The target is a toxin of the RelE/ParE family, from a type II toxin-antitoxin system in Azospirillum: MHDLFIKRAAMKSIARQIPAIRNQMMTDLDALAANPDDAALDVEAIVGTGYLRLKFRNPARAFRAIFTRDDGVRVIDVMAVEPRGQAYDVRRLQR

The starting binder is a nanobody, numbered here sequentially along its chain: QVQLVESGGGSVQPGGSLRLSCVVSGYTSSLALAGWFRQVPGKGLEWVSGINLIIDYTYYADSVKGRFTISQDNAKNTVYLQMNSLKPEDTAMYYCAAKEGYSTSFDTFDYWGKGTQVTVSS

Predicted starting complex, target first:
């Protein structure tokens, strides 16, 4: 089990969503922190970066969480929540 | 600079209800999480409930699920704990706490109130 941290910008993105979507996003992020290796979670590495991407489940499937994972200190740190389909430059998150 | 002031404690018979209030003042726009803790004399501090102030998402300790409800009123900068079906084991000093970042590490908070006493006895 990992501690879950959510950056303020990511939390604001979640807060813009209707309740059904925002509740699903929080459920999936809690599940990610509870077991980051859960095969039921759709997690991919973002090639060439230190970031990972979680595809949320329905009704939030249009969105992704961008996060880092540190198994040494058992932390999941959610940097952004973004719509699917972005040719996304995650270097903005490092600034 | 952030200050938390609890109120609403008191004495009640088992099965009764109380509503605790926590008024938050100072630079409140940076706060992301608030919660309630309690301490029984001779025991350590126990986390009771938490609320994500940004999206209104709530968390409860197993011992209070179904009996307690945490909520907020942003217009009044106030966090509430509605306590129903109170039991003698709920007797404790209740503390409001808050922190600026969102995390599920409920064991560290930045700001604390002075507490309000809740006593449940027949």
């Amino acid at each position: 089990m990992h501690d879950l941290f959510i950056k303020r910008a990511a939390m604001k993105s979640i807060a813009r969503q209707i309740p059904a979507i925002r509740n699903q996003m929080m459920t999936d992020l809690d599940a990610l922190a509870a077991n980051p290796d859960d095969a039921a979670l759709d997690v991919e590495a973002i090639v060439g970066t230190g970031y990972l991407r979680l595809k949320f489940r329905n009704p939030a499937r249009a969105f992704r969480a961008i996060f880092t994972r540190d198994d040494g200190v058992r932390v999941i740190d959610v940097m952004a929540v973004e719509p699917r389909g972005q040719a996304y430059d995650v270097r903005r998150l490092q600034r | 600079q952030v200050q938390l002031v609890e109120s609403g404690g008191g004495s009640v018979q088992p099965g009764g209800s109380l509503r605790l209030s926590c008024v938050v003042s100072g630079y409140t726009s940076s706060l992301a999480l608030a919660g309630w803790f309690r301490q029984v004399p001779g025991k350590g501090l126990e986390w009771v409930s938490g609320i994500n102030l940004i999206i209104d998402y709530t968390y409860y300790a197993d011992s209070v699920k179904g009996r307690f409800t945490i909520s907020q009123d942003n217009a009044k900068n106030t966090v509430y704990l509605q306590m129903n079906s109170l039991k003698p084991e709920d007797t404790a000093m209740y503390y409001c706490a808050a922190k600026e970042g969102y995390s599920t590490s409920f064991d560290t908070f930045d700001y604390w109130g002075k507490g309000t006493q809740v006593t449940v006895s027949s």

The site on the target combines a strand, running from Asp3 through Leu4 and Phe5 to Ile6, with a loop residue, Lys7, and a helical surface. That surface includes Arg8, Met11, Lys12 and Ala15, along with Arg22, Asn23, Met26 and Asp30.

Every structure and binding outcome here is a computed prediction, and none comes from an assay. Each design adds substitutions to the template, meaning the best design so far. The first template is the starting nanobody, for which no reliable bound pose is predicted.

The first design changes Ser29 to Glu in the binder's CDR1, and Ser103 to Ile and Thr104 to Tyr in CDR3. Given these substitutions, the nanobody will likely bind the target worse. Neither version settles into a trustworthy pose, so there are no contacts to explain the difference. The starting sequence remains the template.

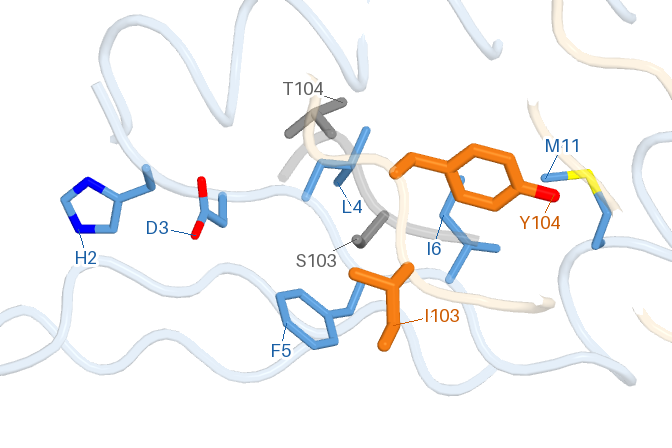
Thr104 to Tyr and Ser103 to Ile near target Asp3, Leu4, Phe5 and Ile6, with old side chains in gray, new ones in orange and target residues in blue. In every panel, a dashed line is a polar contact in that particular model; the discussion ignores those that don't recur across predictions.

Next come Ala32 to Val in CDR1, Ile54 to Leu in CDR2 and Gly101 to Tyr in CDR3. This design is predicted to bind far more tightly, and a well-defined pose appears. Val32 rests against the target's Arg8 and Met11, Leu54 against Met11 and Lys12, and Tyr101 against Phe5.

Arginine and lysine have long hydrocarbon stems beneath their charges, so together with methionine they can offer a greasy surface to valine and leucine. Tyrosine supplies a ring where glycine had no side chain. Any of these could contribute to the gain, and all three enter the template together.

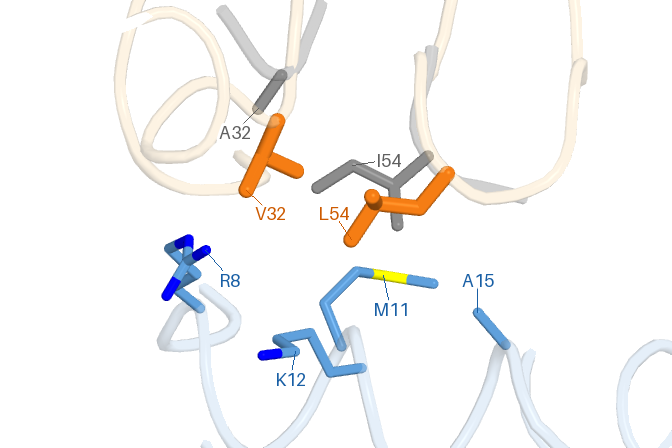
Ile54 to Leu and Ala32 to Val, with target Arg8, Met11, Lys12 and Ala15.

The short version for Leu54 to Val with Ser103 to Glu: likely much worse binding. In the template, Leu54 lies on the target's Met11 and Lys12, and Ser103 on Phe5. The new design has no dependable pose. Valine may be too short to cover the helix, or glutamate may sit poorly beside an aromatic ring. Neither is kept.

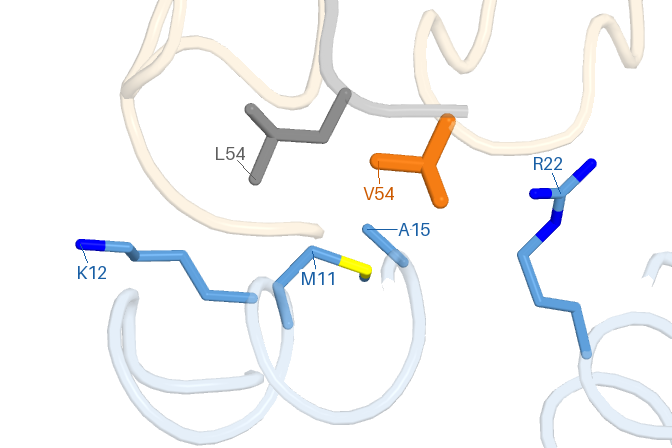
Leu54 to Val, with target Met11, Lys12, Ala15 and Arg22.

If the binder is given Ser30 to Ile, Leu54 to Arg and Tyr102 to Phe, it will likely bind far worse. The backbone hydrogen bond from position 30 to the target's Arg8 fades to a glancing contact. Arg54 gives up Met11 and Lys12 and only brushes Ala15, while the binder's Val32 loses Arg8 and Met11, and its Ile55 loses Met11.

Phe102 preserves what the tyrosine did, packing against target Leu4, Ile6, Met11 and Met26 and pairing backbones with Ile6. The binder's Tyr59 even gains a hydrogen bond to target Asp30. The visible damage is thus around Met11, plausibly because arginine is unwelcome on an already positive helix. The template stays.

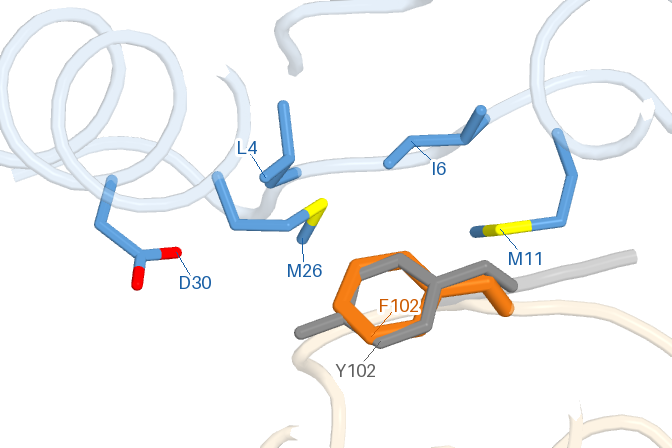
Tyr102 to Phe, with target Leu4, Ile6, Met11, Met26 and Asp30.

With Asn52 to Glu in CDR2 and Tyr102 to Val in CDR3, predicted binding is far looser than the template's, and no convincing pose remains. Asn52 only grazes the target's Met11, whereas Tyr102 bridges the strand and the helices. Valine probably cannot span that space, though the new charge near Met11 may also cost something. Both are dropped.

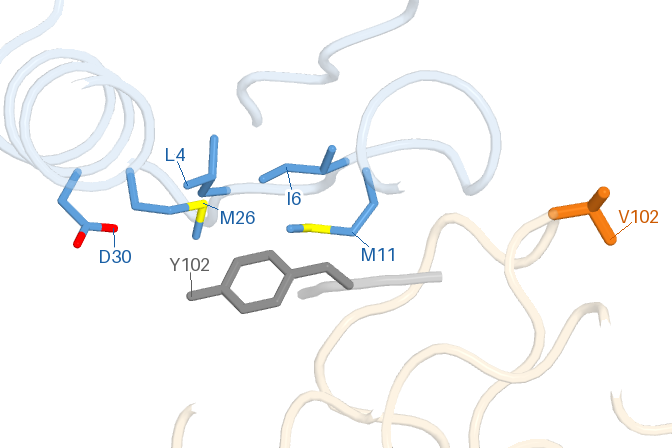
Tyr102 to Val, laid onto the template's pose, with target Leu4, Ile6, Met11, Met26 and Asp30.

For Ile55 to Pro in CDR2 with Ser105 to Asp in CDR3, the forecast is much worse binding, again without a reliable pose. The template's Ile55 nestles among target Met11, Ala15, Arg22 and Met26. Proline has less reach and constrains the backbone. Ser105 sits at the edge of target Asp3, where another aspartate could be repelled. Either could explain the loss, and the template is unchanged.

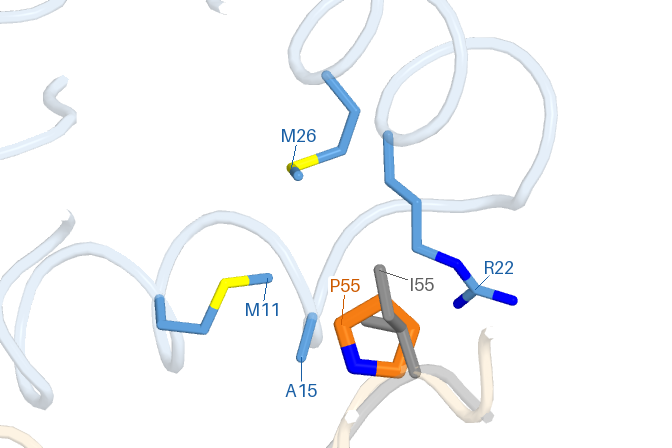
Ile55 to Pro, laid onto the template's pose, with target Met11, Ala15, Arg22 and Met26.

Give the binder Ser29 to Ile and Tyr57 to Val, and it will likely bind about as well as before. Ser29's backbone hydrogen bond to the target's Arg8 disappears, as do Tyr57's hydrogen bond to Asn23 and its packing on Met26. Neither replacement makes a lasting contact. These interactions appear dispensable here, a reminder that a modelled hydrogen bond need not add much affinity. With no gain, the template stays.

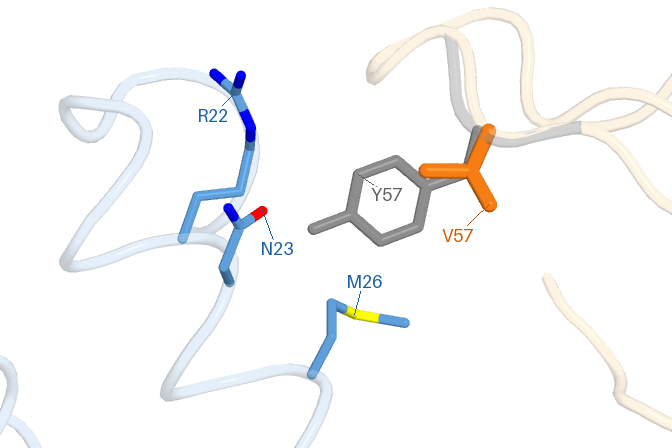
Tyr57 to Val, with target Arg22, Asn23 and Met26.

Changing both Tyr101 and Tyr102 to Ala gives a design predicted to be far looser, with no credible pose. One ring covers the target's Phe5, and the other lies among Leu4, Ile6, Met11 and Met26. Alanine can still form backbone hydrogen bonds, so the result suggests that side-chain packing is needed to hold this part of CDR3 in place. Both tyrosines stay.

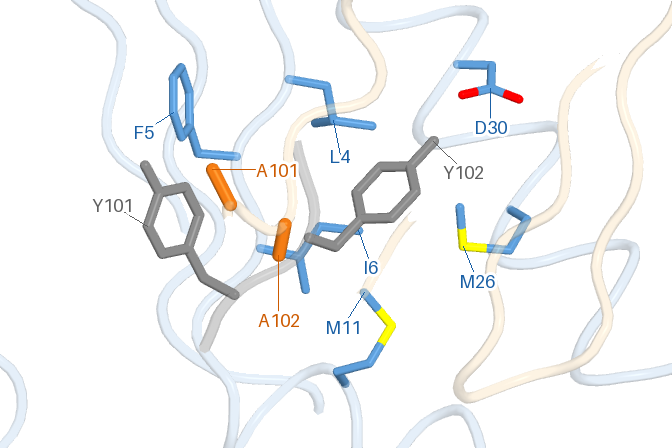
Tyr102 to Ala and Tyr101 to Ala, with target Leu4, Phe5, Ile6, Met11, Met26 and Asp30.

The short version for Lys99 to Leu with Ser105 to Asn, both in CDR3: likely better binding. Where serine only skimmed the target's Asp3, Asn105 packs against it and forms a hydrogen bond. The longer, neutral amide suits a carboxylate partner, offering a donor without a like charge. The binder's Thr108 also comes to rest on target Phe5.

Position 99 has no steady contact with the target before or after, although leucine could influence the loop's shape. Both substitutions join the template.

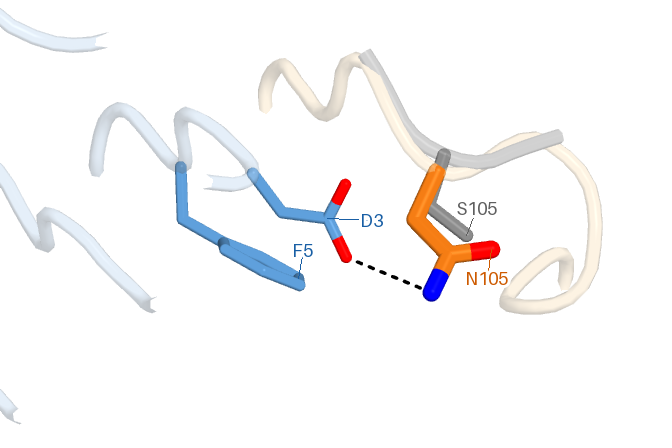
Ser105 to Asn, with target Asp3 and Phe5.

If the binder takes Tyr57 to Ile, Thr104 to Leu and Thr108 to Ile, it will likely bind much worse. Ile57 lets go of the target's Asn23 and Met26, and Ile108 leaves Phe5. Leu104 keeps the backbone pairing with target Leu4 and packs against that residue, but lacks the hydroxyl with which threonine also bonded to Leu4's backbone. Backbone hydrogen bonds gained from the binder's Ser29 and Ser30 to Arg8 do not make up the difference.

Since valine at 57 was tolerated, suspicion falls more on the CDR3 changes, particularly that missing hydroxyl. None of the three is carried forward.

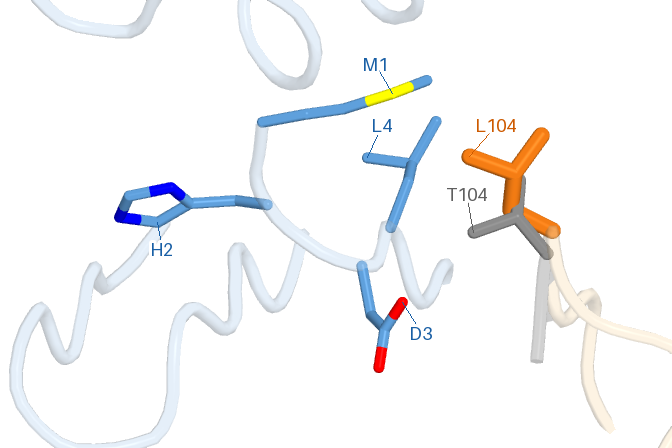
Thr104 to Leu, with target Met1, His2, Asp3 and Leu4.

Ser103 to Ala with Thr108 to Phe is predicted to bind more loosely than the template. Ala103 still lies against the target's Phe5, and the binder's Thr104 adds packing on Leu4. Phe108, however, loses threonine's contact with Phe5, so placing one ring near another does not guarantee stacking. Bulk at 108 may be awkward, or the hydroxyl at 103 may help shape the loop. The template stands.

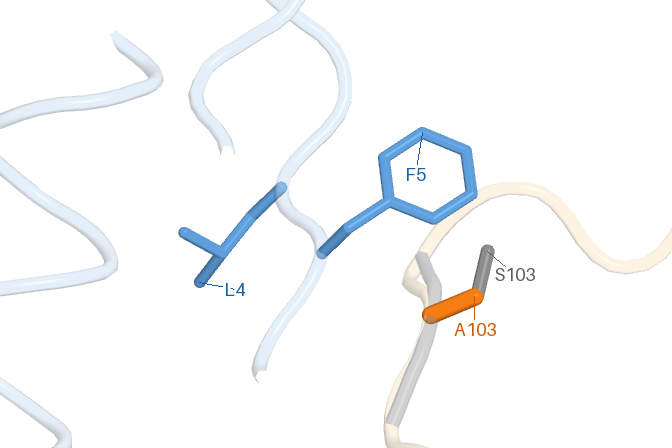
Ser103 to Ala, with target Leu4 and Phe5.

For Phe106 to Pro with Thr108 to Ser, the prediction is better binding. The contacts do not explain it: position 106 has no stable contact with the target either way, and Ser108 touches Phe5 more lightly than threonine did. Proline might stiffen CDR3 in a useful shape, but that is conjecture. Both substitutions become part of the template.

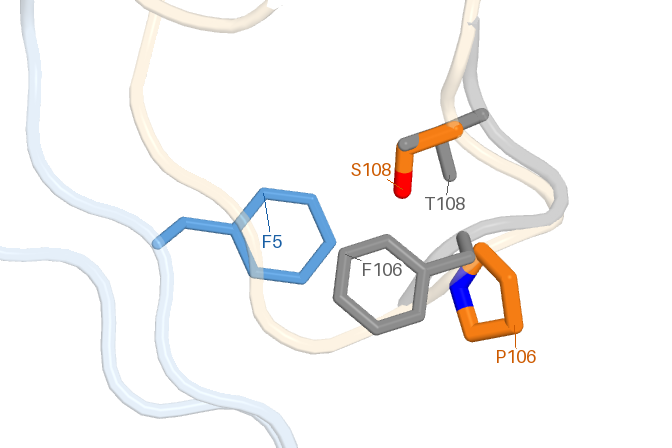
Thr108 to Ser and Phe106 to Pro, with target Phe5.

With Tyr102 to Met and Ser103 to Arg, the binder will likely bind far worse, and its pose becomes uncertain. In the template, Tyr102 packs against target Leu4, Ile6 and Met26, with Ser103 beside Phe5. Methionine is hydrophobic but lacks a flat, rigid ring, while arginine brings bulk and charge to a spot occupied by a small, neutral residue. Either may unsettle the strand pairing, and neither is adopted.

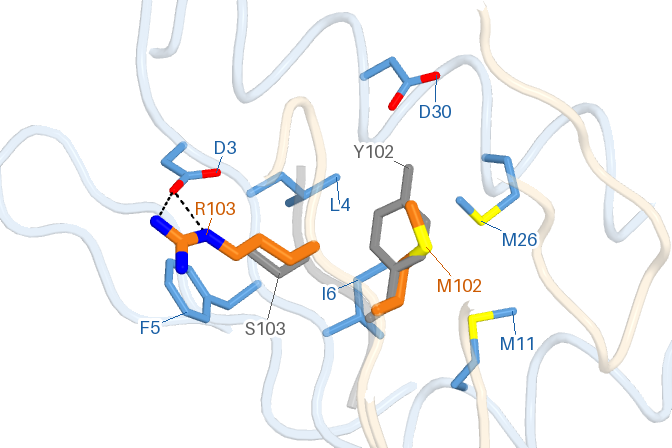
Tyr102 to Met and Ser103 to Arg, with target Asp3, Leu4, Phe5, Ile6, Met11, Met26 and Asp30.

The combination of Ser30 to Gly, Tyr57 to Phe and Ser103 to Asp is computed to be far looser. Position 30 still only grazes the target's Arg8, and Asp103 stays against Phe5. Phe57 packs on Asn23 and Met26 but cannot make tyrosine's hydrogen bond.

The larger changes are elsewhere. The binder's Tyr59 and Tyr102 gain hydrogen bonds to target Asp30, while Val32 loses Arg8 and Met11, and Leu54 loses Met11. This echoes the design containing Arg54, and suggests that polar contacts at Asp30 are a poor trade for packing around Met11. The template is retained.

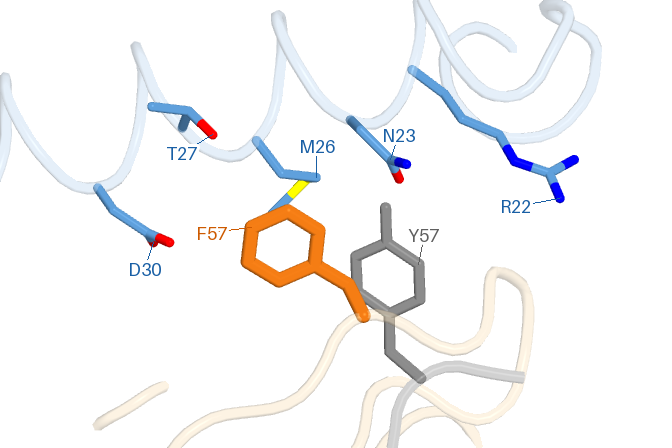
Tyr57 to Phe, with target Arg22, Asn23, Met26, Thr27 and Asp30.

The short version for Ser30 to Asp with Tyr101 to Glu: likely no real change. Asp30 of the binder turns serine's light touch on target Arg8 into packing and a salt bridge. Tyr101 lay against Phe5 and Lys7, whereas Glu101 leaves Phe5, stays on Lys7 and forms a salt bridge with it. The binder's Asn105 and Ser108 pick up packing on Phe5.

Glu101 also approaches the target's like-charged Asp77. Gains and losses may cancel, and exposed salt bridges often add little because water competes for the charges. The template stays, but a ring at 101 appears replaceable in this setting.

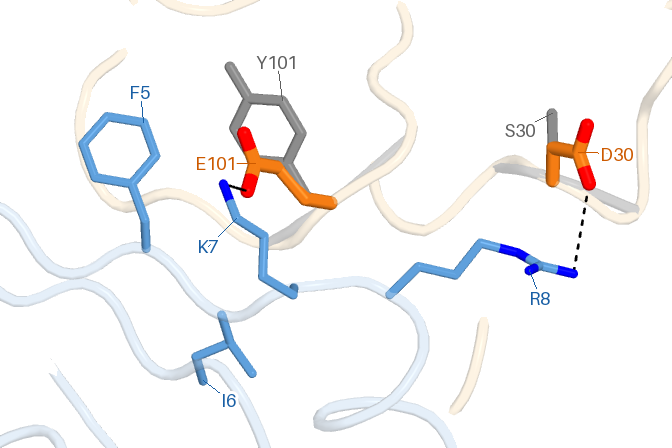
Tyr101 to Glu and Ser30 to Asp, with target Phe5, Ile6, Lys7 and Arg8.

If the binder is given Tyr57 to Phe and Tyr102 to Glu, it will likely bind far worse. The modelled pose changes altogether. Phe57 moves from the target's Asn23 and Met26 to Arg16. Glu102 abandons Leu4, Ile6 and Met26, instead making a backbone hydrogen bond to target Asn58 and packing on Pro59. Burying a carboxylate in the original hydrophobic patch would be costly, which plausibly explains the move. Neither substitution is kept.

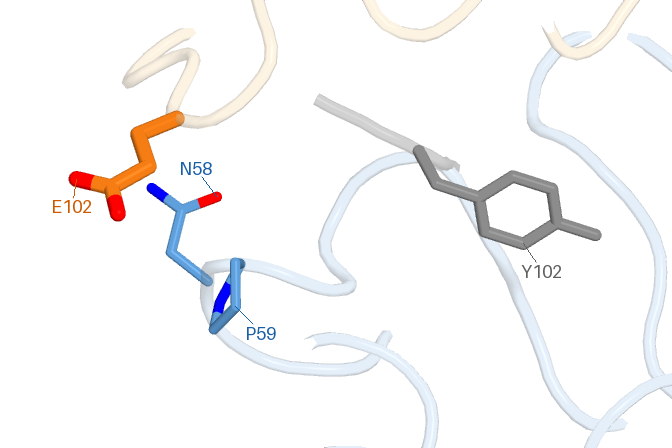
Tyr102 to Glu, with the template laid onto the new pose beside target Asn58 and Pro59.

The best design overall is therefore the template that carries Ala32 to Val, Ile54 to Leu, Lys99 to Leu, Gly101 to Tyr, Ser105 to Asn, Phe106 to Pro and Thr108 to Ser. It has a confidently modelled interface and is predicted to bind far better than the starting nanobody.

Its sequence is: QVQLVESGGGSVQPGGSLRLSCVVSGYTSSLVLAGWFRQVPGKGLEWVSGINLLIDYTYYADSVKGRFTISQDNAKNTVYLQMNSLKPEDTAMYYCAALEYYSTNPDSFDYWGKGTQVTVSS

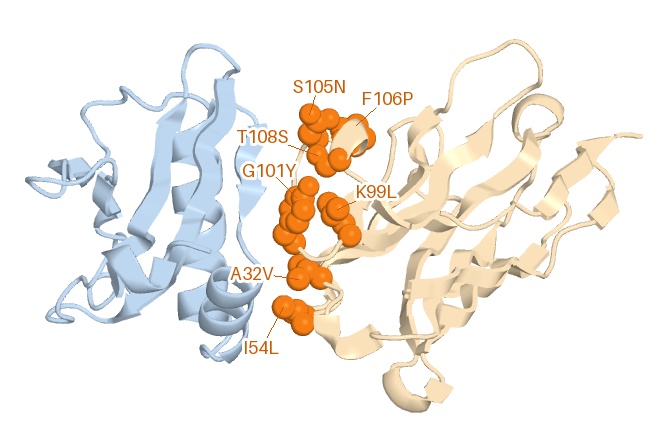
The whole final complex, with the target in pale blue, the binder in pale orange and the side chains that differ from the start as orange spheres.

The predictions favor a binder that pairs with the target's strand while covering the helix around Met11. Substitutions always came in groups, so the preferences at single positions are inferences. Along the strand, the favored CDR3 has a tyrosine at 102, filling the space among target Leu4, Ile6 and Met26 while its backbone bonds to Ile6. It continues with a small serine at 103 beside Phe5, a threonine at 104 whose backbone and hydroxyl both engage Leu4, and a neutral asparagine at 105 facing Asp3.

On the helix, the predictions favor aliphatic side chains, with the binder's Val32, Leu54 and Ile55 gathered around target Met11. Position 101 can meet Phe5 and Lys7 with tyrosine, or Lys7 with glutamate when paired with aspartate at 30. Positions 29 and 57 have some latitude. Leu99, Pro106 and Ser108 belong to the favored loop despite making little or no contact with the target.

The things to avoid are those that accompanied predicted losses: giving up the ring at 102, putting bulk or charge at 103, removing the hydroxyl at 104, shortening or charging 54, and placing proline at 55, aspartate at 105 or a large hydrophobic residue at 108. Extra hydrogen bonds to target Asp30 are not favored when they come at the expense of packing around Met11.